# Side-chain changes in a minibinder against tubulin-specific chaperone A

The target is tubulin-specific chaperone A from Drosophilinae, a helical protein that assists β-tubulin folding.

Target sequence: MSRRRIATMSTAEGTSLRNAEGIRKFTNSMDPRLDQLVVYSSVLEHLLQQKRHFEQERDTEQLRLERFRCEGVKDNRIRVQMQVVKKVQSMLPNIVFKLRNEYDKFDRFLHREKGLQNINLSLYDKGLQLLNLCKKNLEQTL

Starting binder, 63 residues: MSEAERRREMKRLFKEGLKKTKLSKAIKKRIARIGMFVYELNKDSLTSKKSLAELAKTFFKIV

Predicted complex (target, then binder):
Amino acid sequence: MSRRRIATMSTAEGTSLRNAEGIRKFTNSMDPRLDQLVVYSSVLEHLLQQKRHFEQERDTEQLRLERFRCEGVKDNRIRVQMQVVKKVQSMLPNIVFKLRNEYDKFDRFLHREKGLQNINLSLYDKGLQLLNLCKKNLEQTL
Amino acid sequence: MSEAERRREMKRLFKEGLKKTKLSKAIKKRIARIGMFVYELNKDSLTSKKSLAELAKTFFKIV
């Protein structure tokens, strides 16, 4: 196991930034499990952001539909808005499916690779926090 | 955007984000490789410059 932080170890500069600390410790180990940890975390964060984005769009378009109905907008306009809501809603099943699948993979990975916390506690704990956030988000979706 | 255009833009975004860091060239290359792997896993949903920028932003929050 080799150490690679001599050139990047200007230690005082990075202590106030979460990313700088994680990057510095990440570079101290060439362990490919740390790479995989970053991959799982990045994929889950992306899927969670996508889910939140389309849920927000769905809610926005549903409120617009309710406003159209209350204001007595023409039936054709209401039908068009219903199709907009349906289109946005159609984005969610695939995202939720992928999020559940990647959640299960990451959960198994973190359980299997608990030794990573001894190598990079910051990234490992961030991964656990993200996993719990995804779990709660998925439970609310049901 | 074509797949080639998306891949090229994604590489540019990762390179740009790493340019601001004081990391060695070898470490920047490792991080960019990981970033491109994350891109490949998500590329079906990454169809616009905006979506690519959001992936880069999310990735650098983690790394």

The site runs from target Phe26 and Thr27, through a short loop, and along a helical face bearing Asp35, Val38, Val39, Val43 and His46. The binder meets it mainly with its second and third helices. Every structure and effect described here is computed, and none has been measured in a laboratory.

1. The variant with R30E, F37R and T58E scores far below the starting design and has no reliable pose. Originally, binder Arg30 forms a salt bridge with target Asp35, binder Phe37 rests on target Val39, and binder Thr58 lies against target Glu45. Both new glutamates would face acidic residues, so repulsion is plausible, although no single change can be blamed.

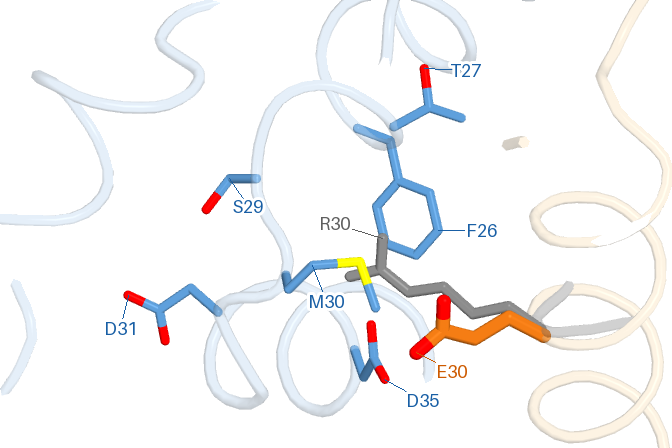
R30E laid onto the earlier pose near target Phe26, Ser29 and Asp35, with the old side chain gray, the new one orange and target residues blue. Dashes in these pictures mark polar contacts in a single prediction; some don't hold up in repeat predictions, and the text doesn't count them.

2. L55M, in helix 3, gives a better predicted binder and is carried forward. Leucine and methionine both pack against target His46. The flexible, unbranched methionine may fit the ring more comfortably, but the contacts alone do not explain the gain.

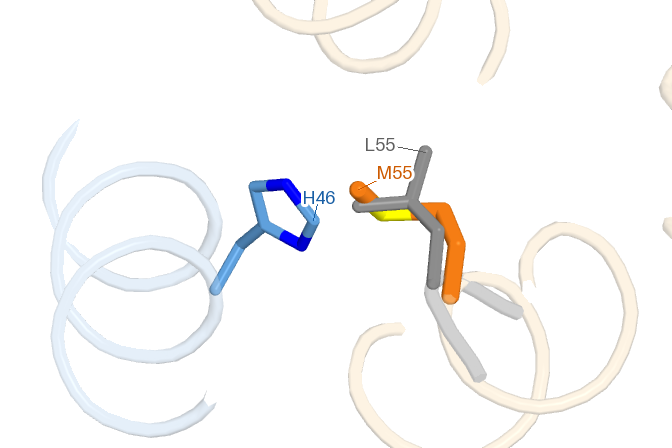
L55M beside target His46.

3. Together, I31F, L46V and T58A score about level with the best design so far and are not kept. Binder position 31 trades packing on target Phe26 for glancing contacts, and the shorter loop residue Val46 only grazes target His46. Binder Ala58 cannot make threonine's hydrogen bond to target Gln49, but it packs on target Glu45 and His46. Elsewhere, binder Lys61 gains a contact while Leu41, Ser45 and Ile62 lose some, so the level result may hide offsetting effects.

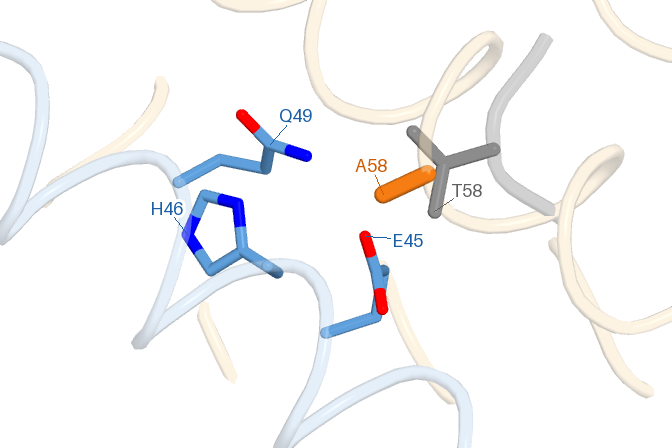
T58A with target Glu45, His46 and Gln49.

4. The predicted effect of V38L is strongly negative. Binder Val38, in helix 2, sits against target Val39 and Ser42, whereas the leucine meets target His46 in a different pose. The original space probably cannot take the longer side chain.

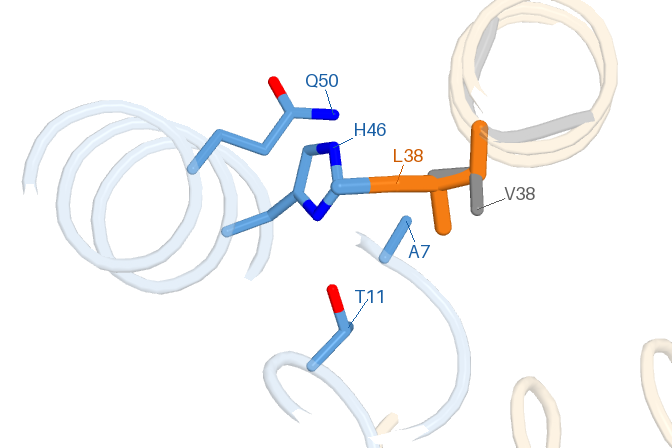
V38L, with the old binder laid onto the new pose, near target His46 and Gln50.

5. N42K is expected to hurt badly. Binder Asn42 packs on target His46 from helix 2, and with lysine no dependable pose emerges. A long, charged side chain may be hard to accommodate beside that ring and the nonpolar target Val43 and Leu47.

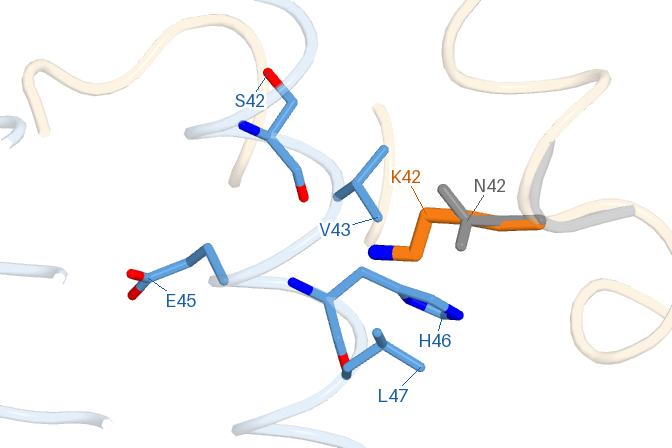
N42K laid onto the earlier pose, near target Val43, His46 and Leu47.

6. I34E makes a much poorer predicted binder. Binder Ile34 lies against target Phe26, Asp35 and Val38, where glutamate would bury a charge next to another acid. That mismatch may be why the pose changes, leaving binder Glu34 paired with target Lys98 but close to the like charge of target Glu102.

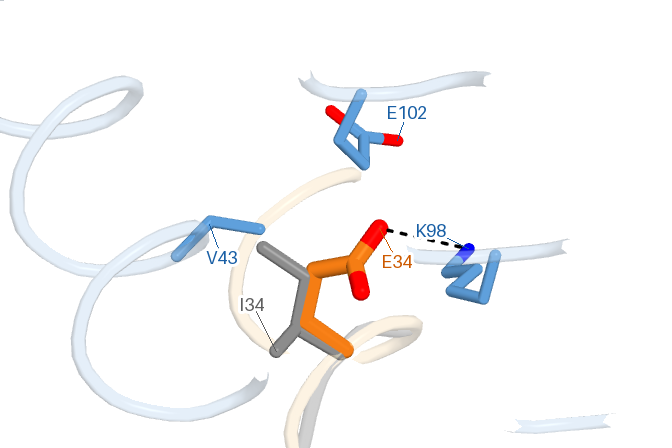
I34E, with the old binder laid onto the new pose, near target Val43, Lys98 and Glu102.

7. With R33H, the variant scores below the best design so far. Binder Arg33, in helix 2, only brushes target Asp35, and the histidine only brushes target Lys98 in an altered pose. Losing a positive charge near the aspartate could matter, but such faint contacts settle little.

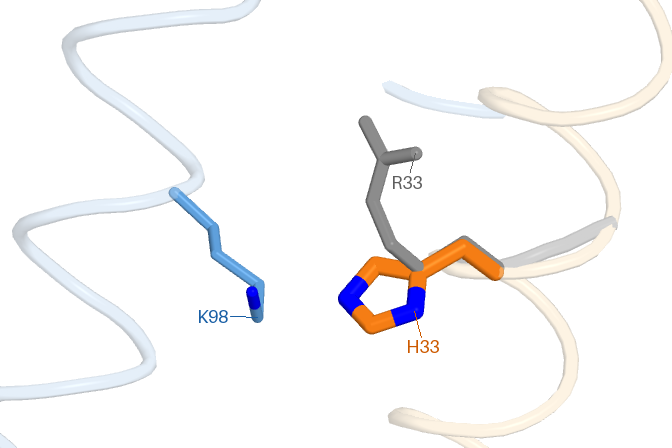
R33H, with the old binder laid onto the new pose, near target Lys98.

8. V63A has an essentially neutral predicted effect and is not kept. The binder's terminal valine packs on target Phe26, while alanine finds no lasting partner. That contact appears dispensable, though a change of pose blurs the comparison.

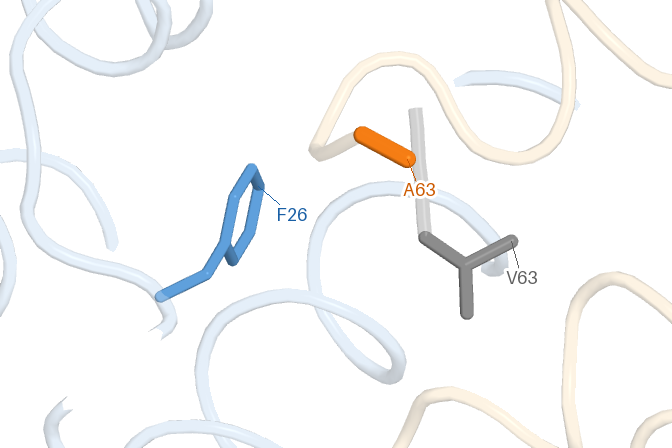
V63A, with the old binder laid onto the new pose, and target Phe26.

9. Combining R30Q, L41I and K61Y leaves predicted binding about the same, and the changes are set aside. Binder Gln30 hydrogen-bonds to target Gln36 in place of arginine's salt bridge to target Asp35. Binder position 41 moves from target Val43 to Gln50, Phe54 and Ile95, and position 61, previously without a steady partner, reaches target Leu17 and Ala20. This is a different pose, so it says little about tolerance in the original one.

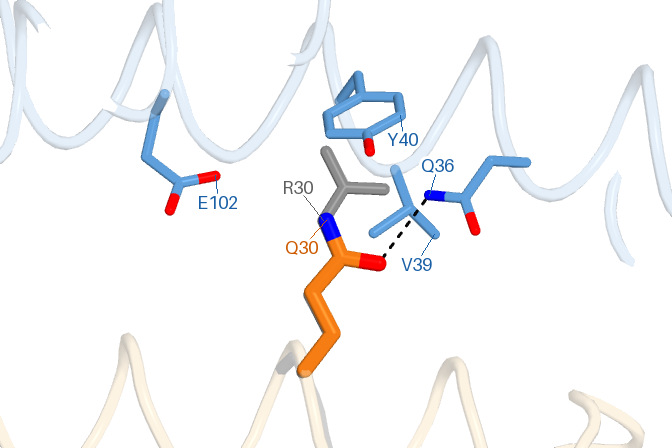
R30Q, with the old binder laid onto the new pose, near target Gln36, Val39 and Tyr40.

10. R30W scores far below the best design so far, and the binder cannot be placed with confidence. Binder Arg30 packs on target Phe26 and Met30, hydrogen-bonds to the backbone of target Ser29 and pairs with target Asp35. A rigid, uncharged indole is unlikely to reproduce that combination.

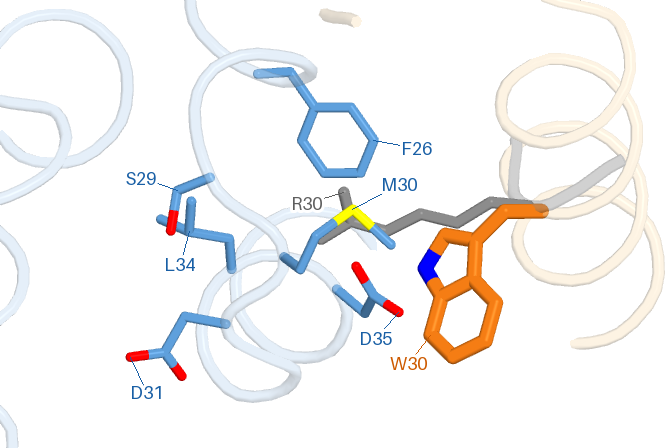
R30W laid onto the earlier pose, near target Phe26, Ser29, Met30 and Asp35.

11. For L41V, the predicted effect is large and negative. Like the leucine, binder Val41 packs on target Val43, and its backbone adds a hydrogen bond to target Lys98, while binder Phe59 loses touch with target Val38. Valine's shorter reach or weaker helix preference may contribute, but the contacts do not account for so large a drop.

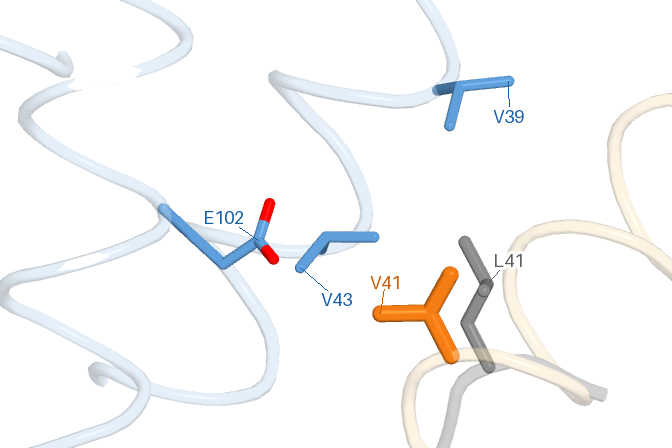
L41V with target Val39, Val43 and Glu102.

12. On its own, I31F yields a far poorer predicted binder. Binder Ile31 packs on target Phe26, but the phenylalanine holds no steady contact, and binder Ile27 also loses target Thr27. The ring seems to fit poorly here. The same change was part of the neutral variant 3, so its cost apparently depends on the accompanying changes.

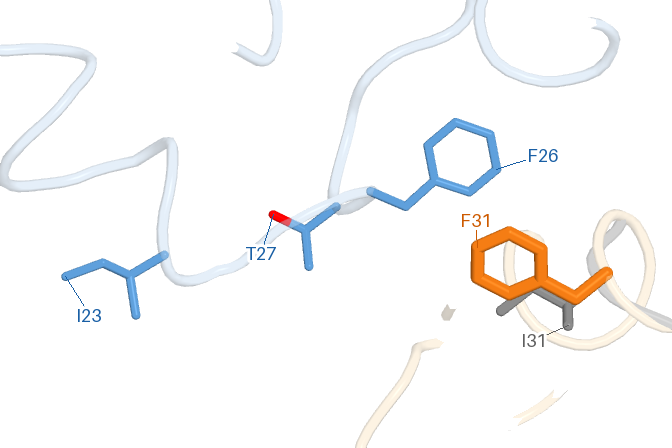
I31F with target Ile23, Phe26 and Thr27.

13. I31L, F37H and L46R together are expected to hurt severely. The binder residues replaced had packed on target Phe26, Val39 and His46, respectively. Reshaping one nonpolar contact and making the others polar may be too much, but with no trustworthy pose the cause stays open.

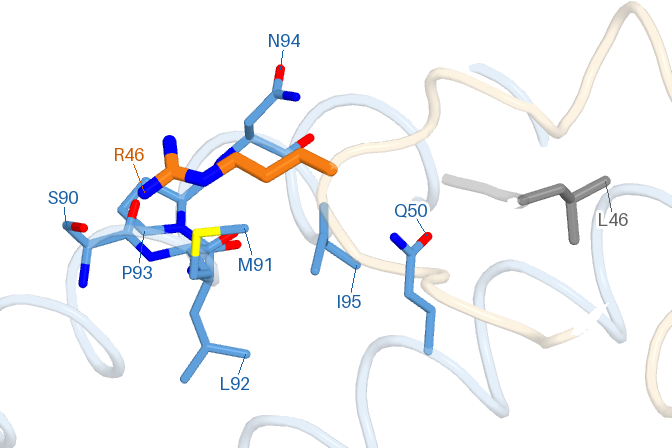
L46R laid onto the earlier pose, near target Gln50, Asn94 and Ile95.

14. F37R alone has a positive predicted effect and joins L55M in the best design so far. Binder Arg37 keeps phenylalanine's packing on target Val39 and adds a hydrogen bond to target Gln36, while binder Arg30 gains packing on target Asp35. Arginine's hydrocarbon stem and polar tip seem to suit this mixed surface. The drop in variant 1 therefore probably involves the glutamates.

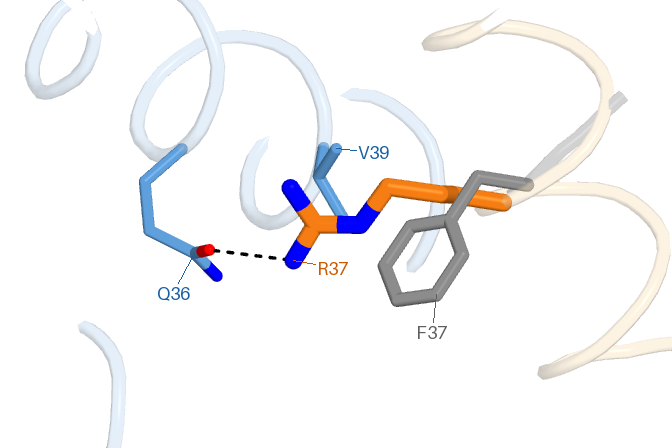
F37R with target Gln36 and Val39.

15. The variant carrying L41M, L46K and K61Y scores far below the best design so far, with no credible pose. Beforehand, binder Leu41 packs on target Val43, while binder Leu46 and Lys61 only skim target His46 and Lys25, respectively. Methionine removes the firmest of these contacts' leucine shape, but the changes cannot be separated.

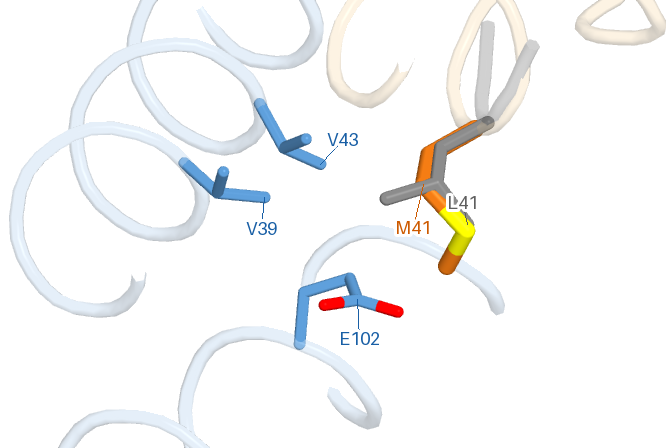
L41M laid onto the earlier pose, near target Val39, Val43 and Glu102.

16. I27D, N42V and S45T, all in helix 2, are together expected to help and are kept. Binder Asp27 packs on target Thr27 as isoleucine did. Binder Val42 extends asparagine's contact with target His46 to Val43 and Leu47. Binder Thr45 retains serine's hydrogen bond to target His46 and adds a backbone one to target Gln50. Hydrogen bonds also appear from the binder's Leu41 backbone to target Lys98 and from binder Asp44 to target Asn94, while binder Arg30, Phe59 and Val63 give up some contacts. Broader nonpolar packing is a plausible benefit, though no change is tested alone.

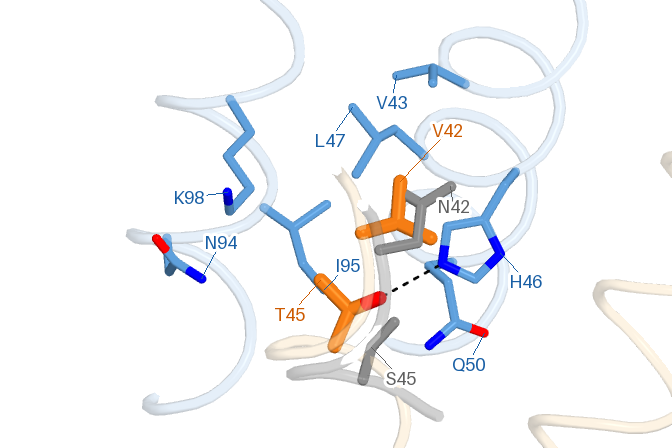
S45T and N42V with target Val43, His46, Leu47 and Gln50.

The best design overall carries I27D, F37R, N42V, S45T and L55M. It is a far better predicted binder than the start, and its interface is modelled with confidence.

Final sequence: MSEAERRREMKRLFKEGLKKTKLSKADKKRIARIGMRVYELVKDTLTSKKSLAEMAKTFFKIV

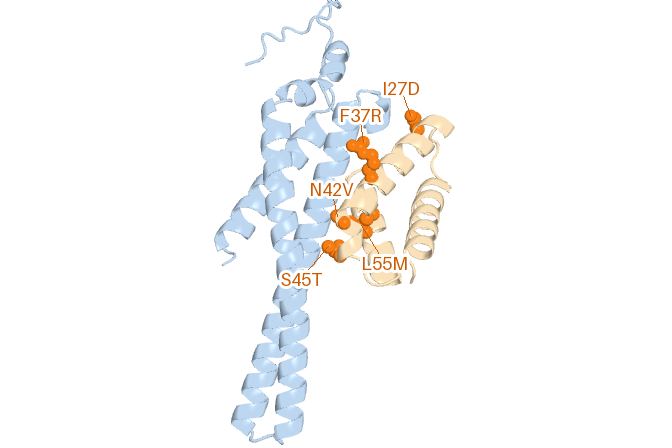
The final complex, with the target pale blue, the binder pale orange and the changed side chains as orange spheres.

The predictions favor a closely fitted aliphatic core on binder helix 2: Ile31 and Ile34 against target Phe26, Val38 against target Val39 and Ser42, and Leu41 against target Val43. At its edge they favor arginine at binder position 30, for target Asp35 and the adjoining loop, and at 37, for target Gln36 and Val39. Around target His46 they favor binder Met55 and, as part of a joint change, a compact nonpolar residue at 42 and a hydroxyl at 45. The changes to avoid in the binder are added bulk at 30, 31 or 38, shortening at 41, histidine at 33, an acid at 34 and lysine at 42. Acids facing target Asp35 or Glu45 from binder positions 30 and 58 are also suspect.